# Fitting a nanobody to a UrcA family protein

The starting design is a nanobody that rests all three binding loops, CDR1 to CDR3, against the helices of a UrcA family protein.

Target: MKFAAALTVAALHLHANAGAREQPATDAEREQAGDTYIGCQIEKARRLDDGLSDAMTIGRAIAASCRTEMENLARVLAKGEKRDRVRLLVIDRLASHAAQDASVVVLLERKRRTDPGMRQ

Starting nanobody: EVQLVESGGGLVQPGGSLRLSCAASDYPLEIYSVGWYRQAPGKGREFVAAISTGGSTKYADSVKGRFTISRDNSKNTVYLQMNSLRAEDTAVYYCAASRGSLSRLLYWGQGTQVTVSS

This is the structural model for those sequences.
Amino acid sequence: MKFAAALTVAALHLHANAGAREQPATDAEREQAGDTYIGCQIEKARRLDDGLSDAMTIGRAIAASCRTEMENLARVLAKGEKRDRVRLLVIDRLASHAAQDASVVVLLERKRRTDPGMRQ
Amino acid sequence: EVQLVESGGGLVQPGGSLRLSCAASDYPLEIYSVGWYRQAPGKGREFVAAISTGGSTKYADSVKGRFTISRDNSKNTVYLQMNSLRAEDTAVYYCAASRGSLSRLLYWGQGTQVTVSS
Repeated sequence: MKFAAALTVAALHLHANAGAREQPATDAEREQAGDTYIGCQIEKARRLDDGLSDAMTIGRAIAASCRTEMENLARVLAKGEKRDRVRLLVIDRLASHAAQDASVVVLLERKRRTDPGMRQ
Repeated sequence: EVQLVESGGGLVQPGGSLRLSCAASDYPLEIYSVGWYRQAPGKGREFVAAISTGGSTKYADSVKGRFTISRDNSKNTVYLQMNSLRAEDTAVYYCAASRGSLSRLLYWGQGTQVTVSS
């Protein structure tokens, strides 16, 4: 089953494999998509955080700015997954938590700036 | 925020077994890569085992064949089954999770002590 009919999802062409879905993403592909999304969140946290605004407010802006990366991660995680419930869960969880997840990145980046000895 | 809680540690004799659990309360672990790491006193933290979102597993050479990582998505829990335990396995064991590779932005548990003593 394909994901919800959001514009980006609906525009996602299933060129070759609509009914013959076969290969899951490799571990490397999943890790790369996840790292790209995390990288976007960190970059935007550093650019957008003025040190004064509420972290959730900045998190919402980050979620909007990194939407493409989040959607790509969702697509990669769901690639080749035969269980419809699992595919829907991946998209739902990433999308519904995007701002909250980004606000945590904001707070972690603030802590890194005020305590240079703290490392991930 | 992802909160990870380890449990199942304890004191065990050499050759014995323990099963560690890593549970999350707020987020589904099934969308995370999850790893187990350990740290003996005075040593650095070392990789033990990992399970990807796709279910693939990897193990450190020192534990291969003795430890098994698994996940139960219905219980939102990742397990580390440790068999044939040795004194060298004594350490604090941590689970960690990432939406990407286990080299980026890890969420850590508090750790659980495993002591293997004759």

CDR1 meets target Val90, Arg93, His97 and Asp101. CDR2 hydrogen-bonds to target Asp27 and Arg30, while CDR3 spans target acids and hydrophobic residues, including Asp35, Ile38, Asp101 and Val104. Numbering is sequential along each chain, not by an antibody scheme.

Every structure and outcome here is computed, with nothing measured experimentally. Each variant is made from, and compared with, the best design so far: the incumbent.

## Tyr107Asp

Problem: Binder Tyr107 in CDR3 lies against target Val104. What does aspartate do here?

Solution: Predicted binding is reduced, and the start remains the incumbent. No reliable pose emerges, but a short acid is probably a poor partner for valine.

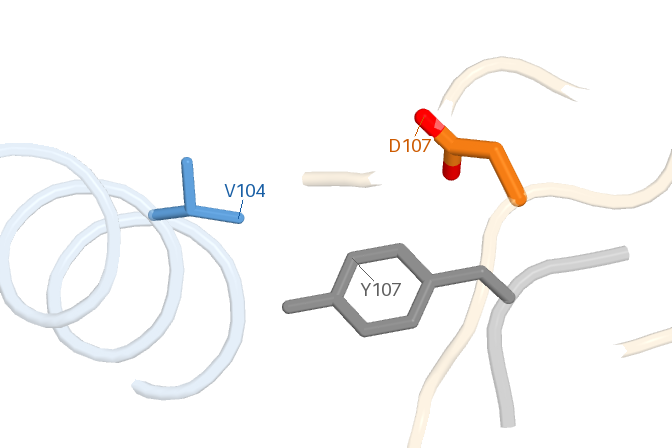
Tyr107Asp overlaid on the incumbent's pose near target Val104, with the old side chain gray, the new one orange and the target blue. Here and below, any dashes link polar atoms that lie close in one sampled model; the text follows the consensus of the predictions, so the two can differ.

## Tyr27Ala + Gly100Pro + Leu106Val

Problem: Binder Tyr27 touches target His97 and hydrogen-bonds to Asp101. Binder Gly100 grazes the target helix around Gly34, and Leu106 grazes target Gln120. How do alanine, proline and valine fare?

Solution: The variant comes out behind in the prediction and is dropped. Its placement is uncertain, and no single mutation can be blamed.

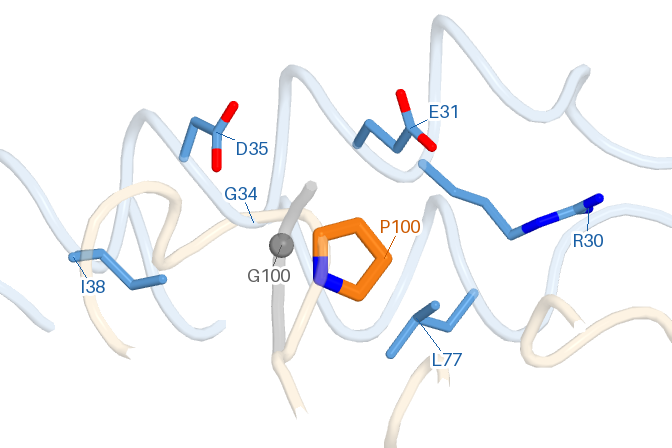
Gly100Pro overlaid on the incumbent's pose near target Glu31, Gly34 and Asp35.

## Ser52Leu

Problem: Binder Ser52 in CDR2 hydrogen-bonds to target Asp27. What happens with nonpolar leucine?

Solution: Predicted binding is improved, and Ser52Leu is kept. Leucine rests against Asp27, the pose shifts, and binder Leu105 leaves target Ile38. Either the packing or the repositioning could explain the gain.

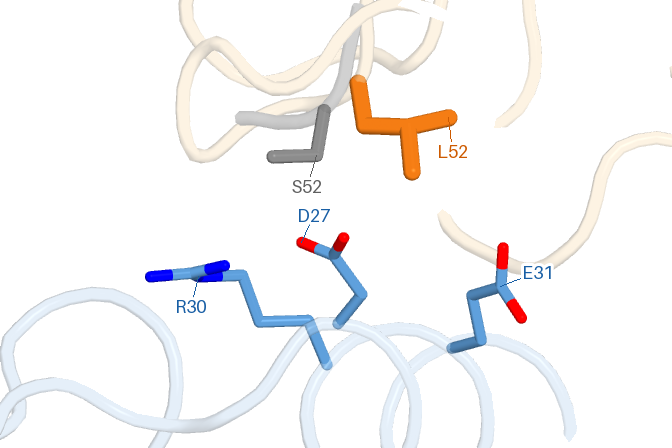
Ser52Leu beside target Asp27, Arg30 and Glu31.

## Tyr27His + Ser101His

Problem: Binder Tyr27 now leans on target His97. Binder Ser101 in CDR3 touches target Glu31 and hydrogen-bonds to Asp35 through both backbone and side chain. What if both become histidine?

Solution: Predicted binding is weaker, so the incumbent stays. His27 trades the His97 contact for a hydrogen bond to target Asp101. His101 loses the side-chain bond to Asp35, a plausible cost, though not isolated here.

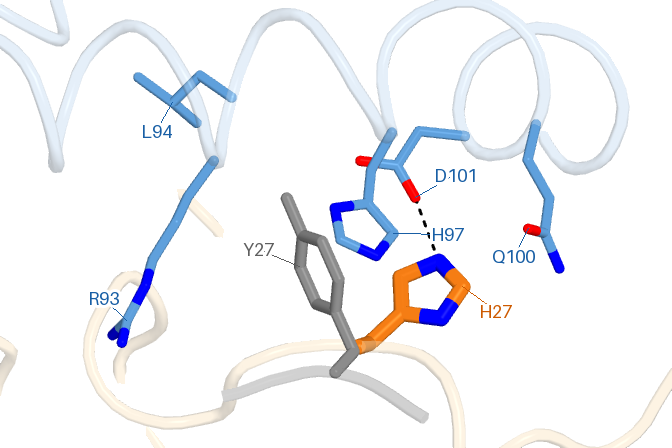
Tyr27His near target His97 and Asp101.

## Asp26Ser + Tyr27Lys + Gly100Ser

Problem: Binder Asp26 brushes target His97, which Tyr27 contacts more fully, while binder Gly100 skims the helix around target Gly34. What follows from two serines and a lysine?

Solution: The set is predicted to be strongly deleterious and is discarded. Without a dependable pose, contacts cannot explain why.

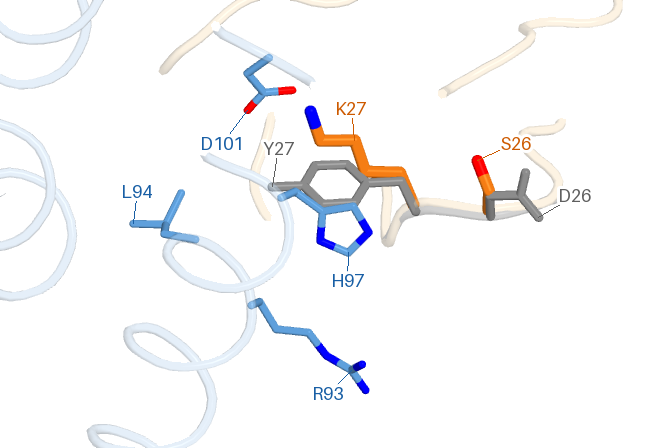
Tyr27Lys and Asp26Ser overlaid on the incumbent's pose near target Arg93 and His97.

## Leu52Asn + Ser101Asn

Problem: Binder Leu52 touches target Asp27, and binder Ser101 bonds to target Asp35. How do amides suit these acids?

Solution: Predicted binding is much weaker, and neither mutation is kept. The model finds no convincing pose. Asparagine can donate hydrogen bonds, so that ability alone appears insufficient.

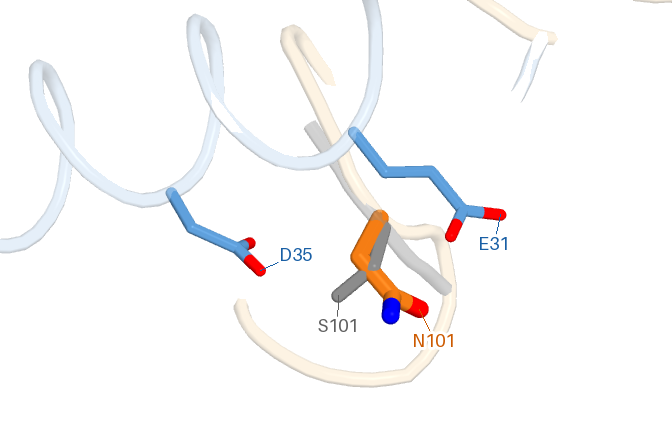
Ser101Asn beside target Glu31 and Asp35.

## Leu52Tyr + Ser101Asn

Problem: What if binder Leu52, against target Asp27, becomes tyrosine while Ser101, at target Asp35, again becomes asparagine?

Solution: This pair also falls far behind in the prediction and is dropped. Its pose is unresolved. The shared Ser101Asn is a suspect, although position 52 changes both times.

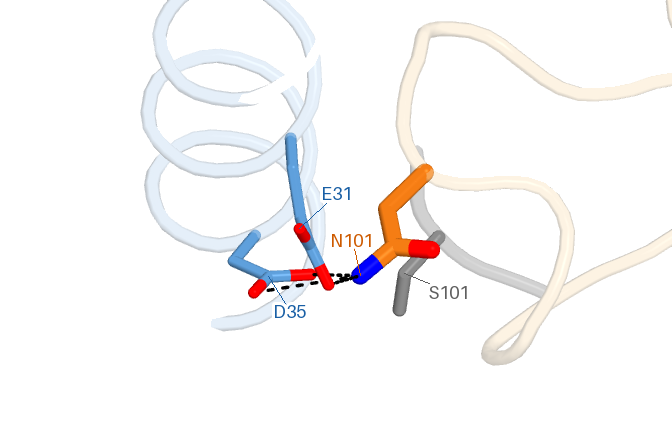
Ser101Asn with target Glu31 and Asp35.

## Ser101Leu

Problem: Binder Ser101 offers its hydroxyl to target Asp35. What does leucine do as the only mutation?

Solution: Predicted binding is greatly reduced, so serine stays. No trustworthy pose is available, but leucine cannot make the hydroxyl's bond and may crowd this acidic spot.

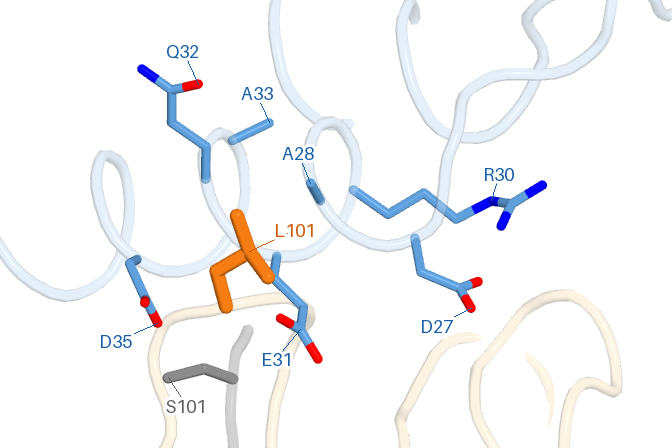
Ser101Leu overlaid on the incumbent's pose near target Glu31, Gln32 and Asp35.

## Ile31Phe

Problem: Binder Ile31 in CDR1 currently touches target Leu94. How does an aromatic ring compare?

Solution: The modelled interface improves greatly, giving a new incumbent. Phe31 reaches target Leu77, Val90 and Arg93, probably covering this largely nonpolar patch better. Changes elsewhere may also contribute: binder Tyr32 gains a hydrogen bond to target Asp101, and binder Arg99 exchanges target Tyr37 for Ile38.

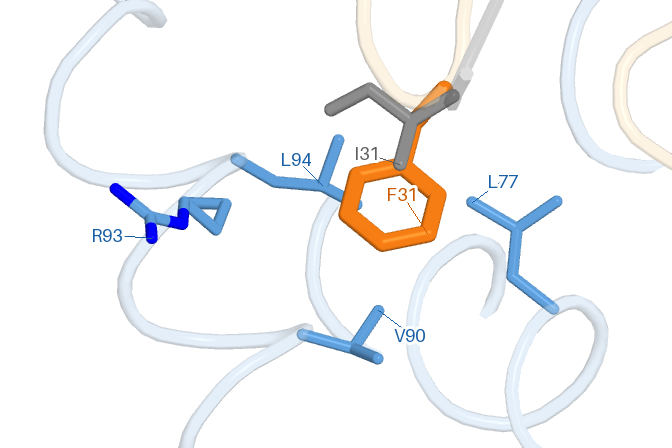
Ile31Phe among target Leu77, Val90, Arg93 and Leu94.

## Gly54Ser + Arg99Leu + Arg104His

Problem: Binder Gly54 scarcely reaches target Arg30. Binder Arg99 contacts target Ile38, Leu73 and Leu94 and forms a salt bridge with Asp101, while binder Arg104 lies against target Asp35 and Ile38. What do serine, leucine and histidine bring?

Solution: Predicted binding is stronger, and all three are carried forward. Ser54 touches Arg30 and hydrogen-bonds to target Asp27 and, through its backbone, His13. Leu99 gives up the salt bridge but nestles among target Tyr37, Ile38, Leu73 and Asp101. His104 hydrogen-bonds to Asp35 while retaining Ile38. Both hydrophobic fit and new bonds may help, but the credit cannot be divided.

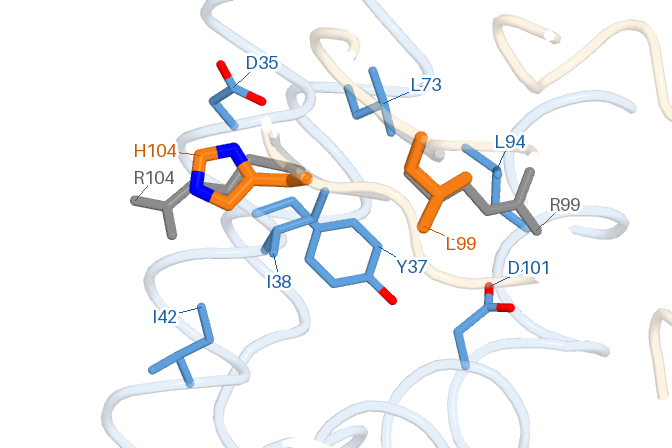
Arg99Leu and Arg104His near target Asp35, Tyr37, Ile38, Leu73 and Asp101.

## Tyr27Leu + Ser33Asn

Problem: Binder Tyr27 rests on target His97, while binder Ser33 has no steady partner. What comes of leucine and asparagine?

Solution: The pair is predicted to be beneficial and joins the incumbent. Leu27 only brushes target His97 and Asp101, as Asn33 does target Glu31. Binder Tyr32 now also presses against Asp101, so the benefit may be indirect.

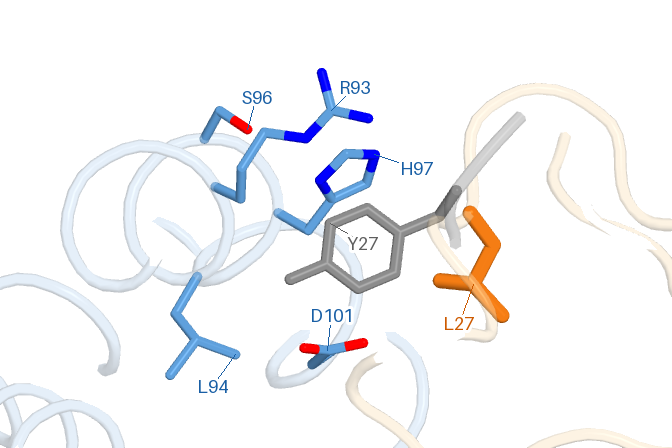
Tyr27Leu near target His97 and Asp101.

## Ser101Thr

Problem: Binder Ser101 still touches target Glu31 and bonds to Asp35. Does threonine's extra methyl group matter?

Solution: Predicted binding is essentially unchanged, and the incumbent keeps serine. Threonine preserves the backbone and side-chain bonds to Asp35, suggesting that a small hydroxyl-bearing residue is what fits.

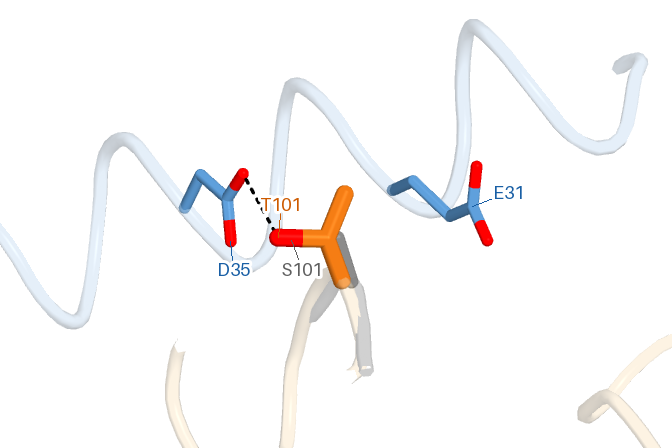
Ser101Thr beside target Glu31 and Asp35.

## Tyr107Phe

Problem: Binder Tyr107 now contacts target Val104 and Asp101, hydrogen-bonding to the latter. What happens without its hydroxyl?

Solution: The modelled interface deteriorates sharply, so tyrosine stays. Phenylalanine keeps the packing but loses the bond, and binder Tyr32 and Leu99 no longer pack against Asp101. Salt bridges elsewhere also rearrange. The hydroxyl probably helps organize the cluster around this acid.

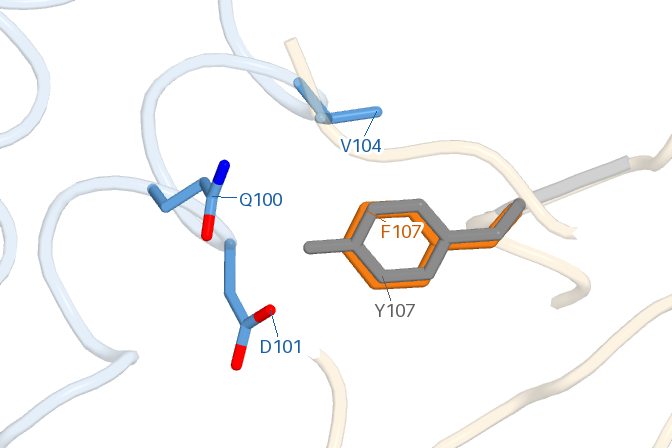
Tyr107Phe beside target Gln100, Asp101 and Val104.

## Tyr32Leu

Problem: Binder Tyr32 in CDR1 also touches and hydrogen-bonds to target Asp101. How does leucine fare?

Solution: It comes out far behind in the prediction and is rejected. Leu32 makes no lasting target contact, and the salt bridge from binder Lys58 to target Glu31 disappears. Tyrosine's reach and polar tip both seem useful.

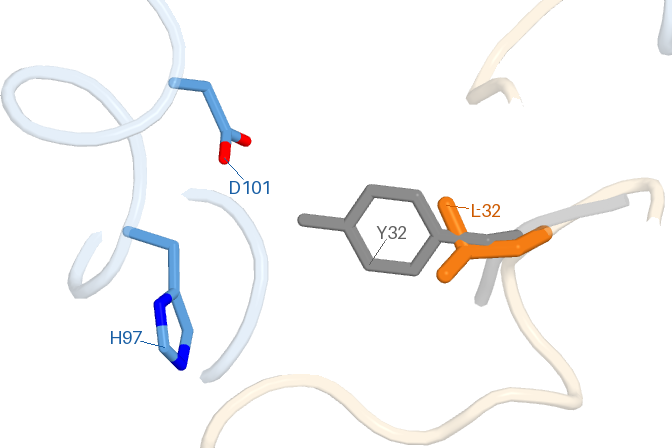
Tyr32Leu near target His97 and Asp101.

## Ser54Trp

Problem: Binder Ser54 bonds to target Asp27 and touches Arg30. What does a much larger side chain do?

Solution: Predicted binding is reduced, and serine remains. Tryptophan contacts target Pro24 and Arg30 and bonds to the backbone of Leu77, but these apparently fail to repay the lost Asp27 bond.

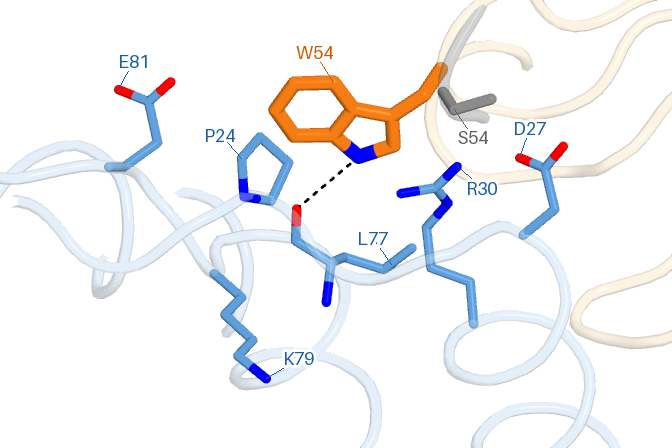
Ser54Trp among target Pro24, Asp27, Arg30 and Leu77.

## Leu106Phe

Problem: Binder Leu106 in CDR3 lightly touches target Val104, Val105 and Leu108. What changes with phenylalanine?

Solution: The mutation is predicted to be deleterious and is left out. The ring gains packing against target Ile38 and Val105, so the contacts do not explain the loss.

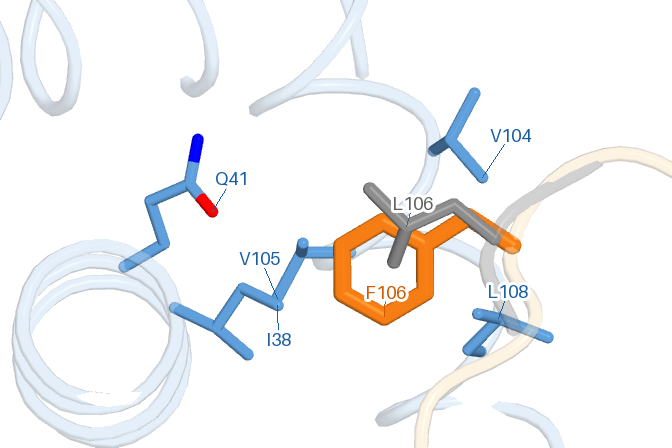
Leu106Phe near target Ile38, Val104, Val105 and Leu108.

## Asp26Gln + Phe31Pro

Problem: Binder Asp26 bonds through its backbone to target His97, and binder Phe31 covers target Val90, Arg93 and Leu94. How do glutamine and proline compare?

Solution: The pair is predicted to be about neutral, leaving the incumbent in place. Gln26 keeps the backbone bond, while Pro31 retains only Leu94. New contacts may compensate: binder Leu27 settles onto His97, and binder Glu30 forms a salt bridge with Arg93.

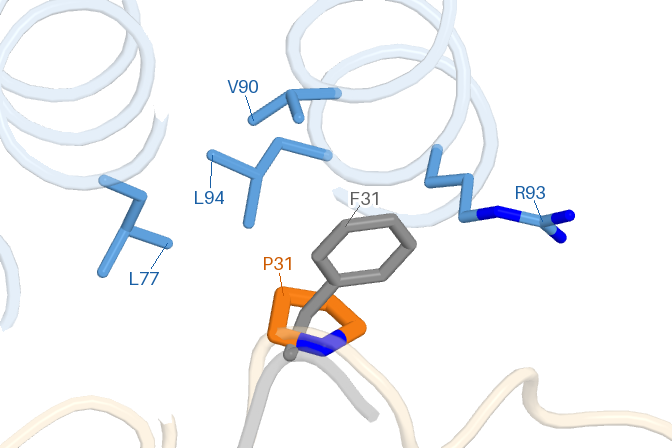
Phe31Pro near target Val90, Arg93 and Leu94.

## Tyr32Gln + Ser54Asn + Gly100Glu

Problem: Binder Tyr32 and Ser54 bond to target Asp101 and Asp27 respectively, and binder Gly100 skims target Glu31, Gly34, Asp35 and Ile38. What do two amides and an acid do?

Solution: Predicted binding is far weaker, and the incumbent stands. No pose is well defined. Glutamate may be repelled by the nearby acids, and glutamine may fall short of Asp101, but neither effect is isolated.

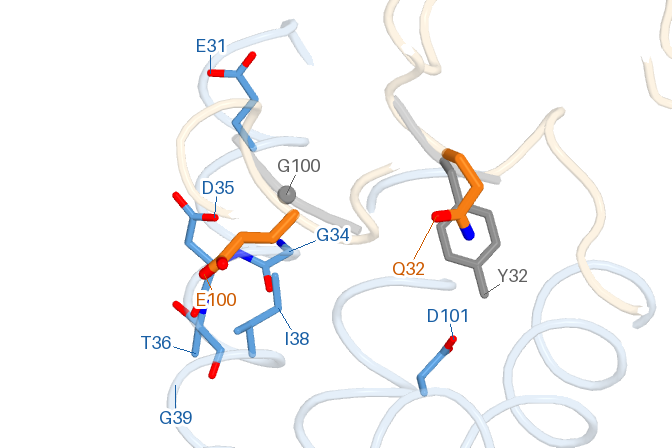
Gly100Glu and Tyr32Gln overlaid on the incumbent's pose near target Glu31, Asp35 and Asp101.

## Ser101Leu in the current incumbent

Problem: Binder Ser101 retains its bonds to target Asp35, but the surrounding interface has changed. How does leucine fare in this setting?

Solution: Predicted binding is again greatly reduced, and serine stays. Leu101 touches target Glu31 and Asp35 and keeps the backbone bond, but the side-chain bond is gone and binder His104 loses target Ile38. This supports a role for the small hydroxyl-bearing side chain.

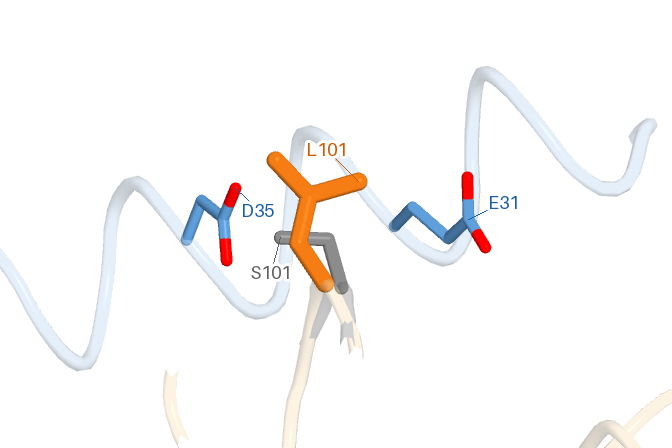
Ser101Leu beside target Glu31 and Asp35.

## The best design

The last incumbent carries Tyr27Leu + Ile31Phe + Ser33Asn + Ser52Leu + Gly54Ser + Arg99Leu + Arg104His. Its predicted binding is much stronger than the start's, and its interface is confidently modelled.

Final nanobody: EVQLVESGGGLVQPGGSLRLSCAASDLPLEFYNVGWYRQAPGKGREFVAAILTSGSTKYADSVKGRFTISRDNSKNTVYLQMNSLRAEDTAVYYCAASLGSLSHLLYWGQGTQVTVSS

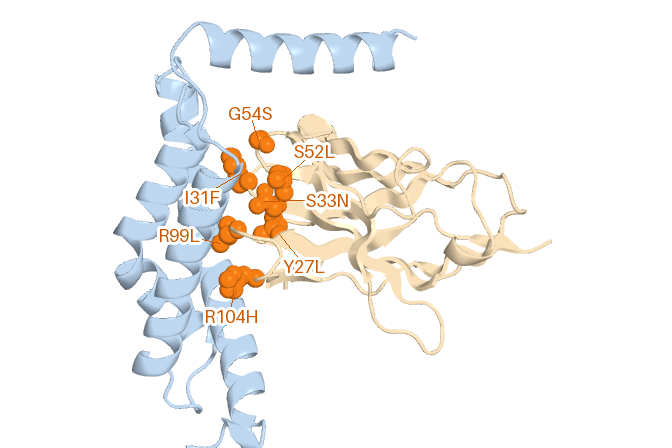
The final complex, with the target pale blue, the binder pale orange and the mutated side chains as orange spheres.

## What this target wants

The predictions favor hydroxyl groups facing the target's aspartates: binder tyrosines at 32 and 107 for Asp101, serine or threonine at 101 for Asp35, and serine at 54 for Asp27.

They also favor nonpolar packing from binder Leu52 and Phe31, although proline at 31 is tolerated alongside Asp26Gln. Binder Leu99, among target Tyr37, Ile38 and Leu73, and binder His104, at target Asp35, are supported as a group with Ser54. Binder Leu27 and Asn33 are likewise supported only as a pair.

The predictions argue against removing the hydroxyls at binder positions 32, 101 and 107, or adding bulky rings at 54 and 106. Keeping Gly100 also looks prudent, since every variant replacing it falls behind, though always with other mutations present.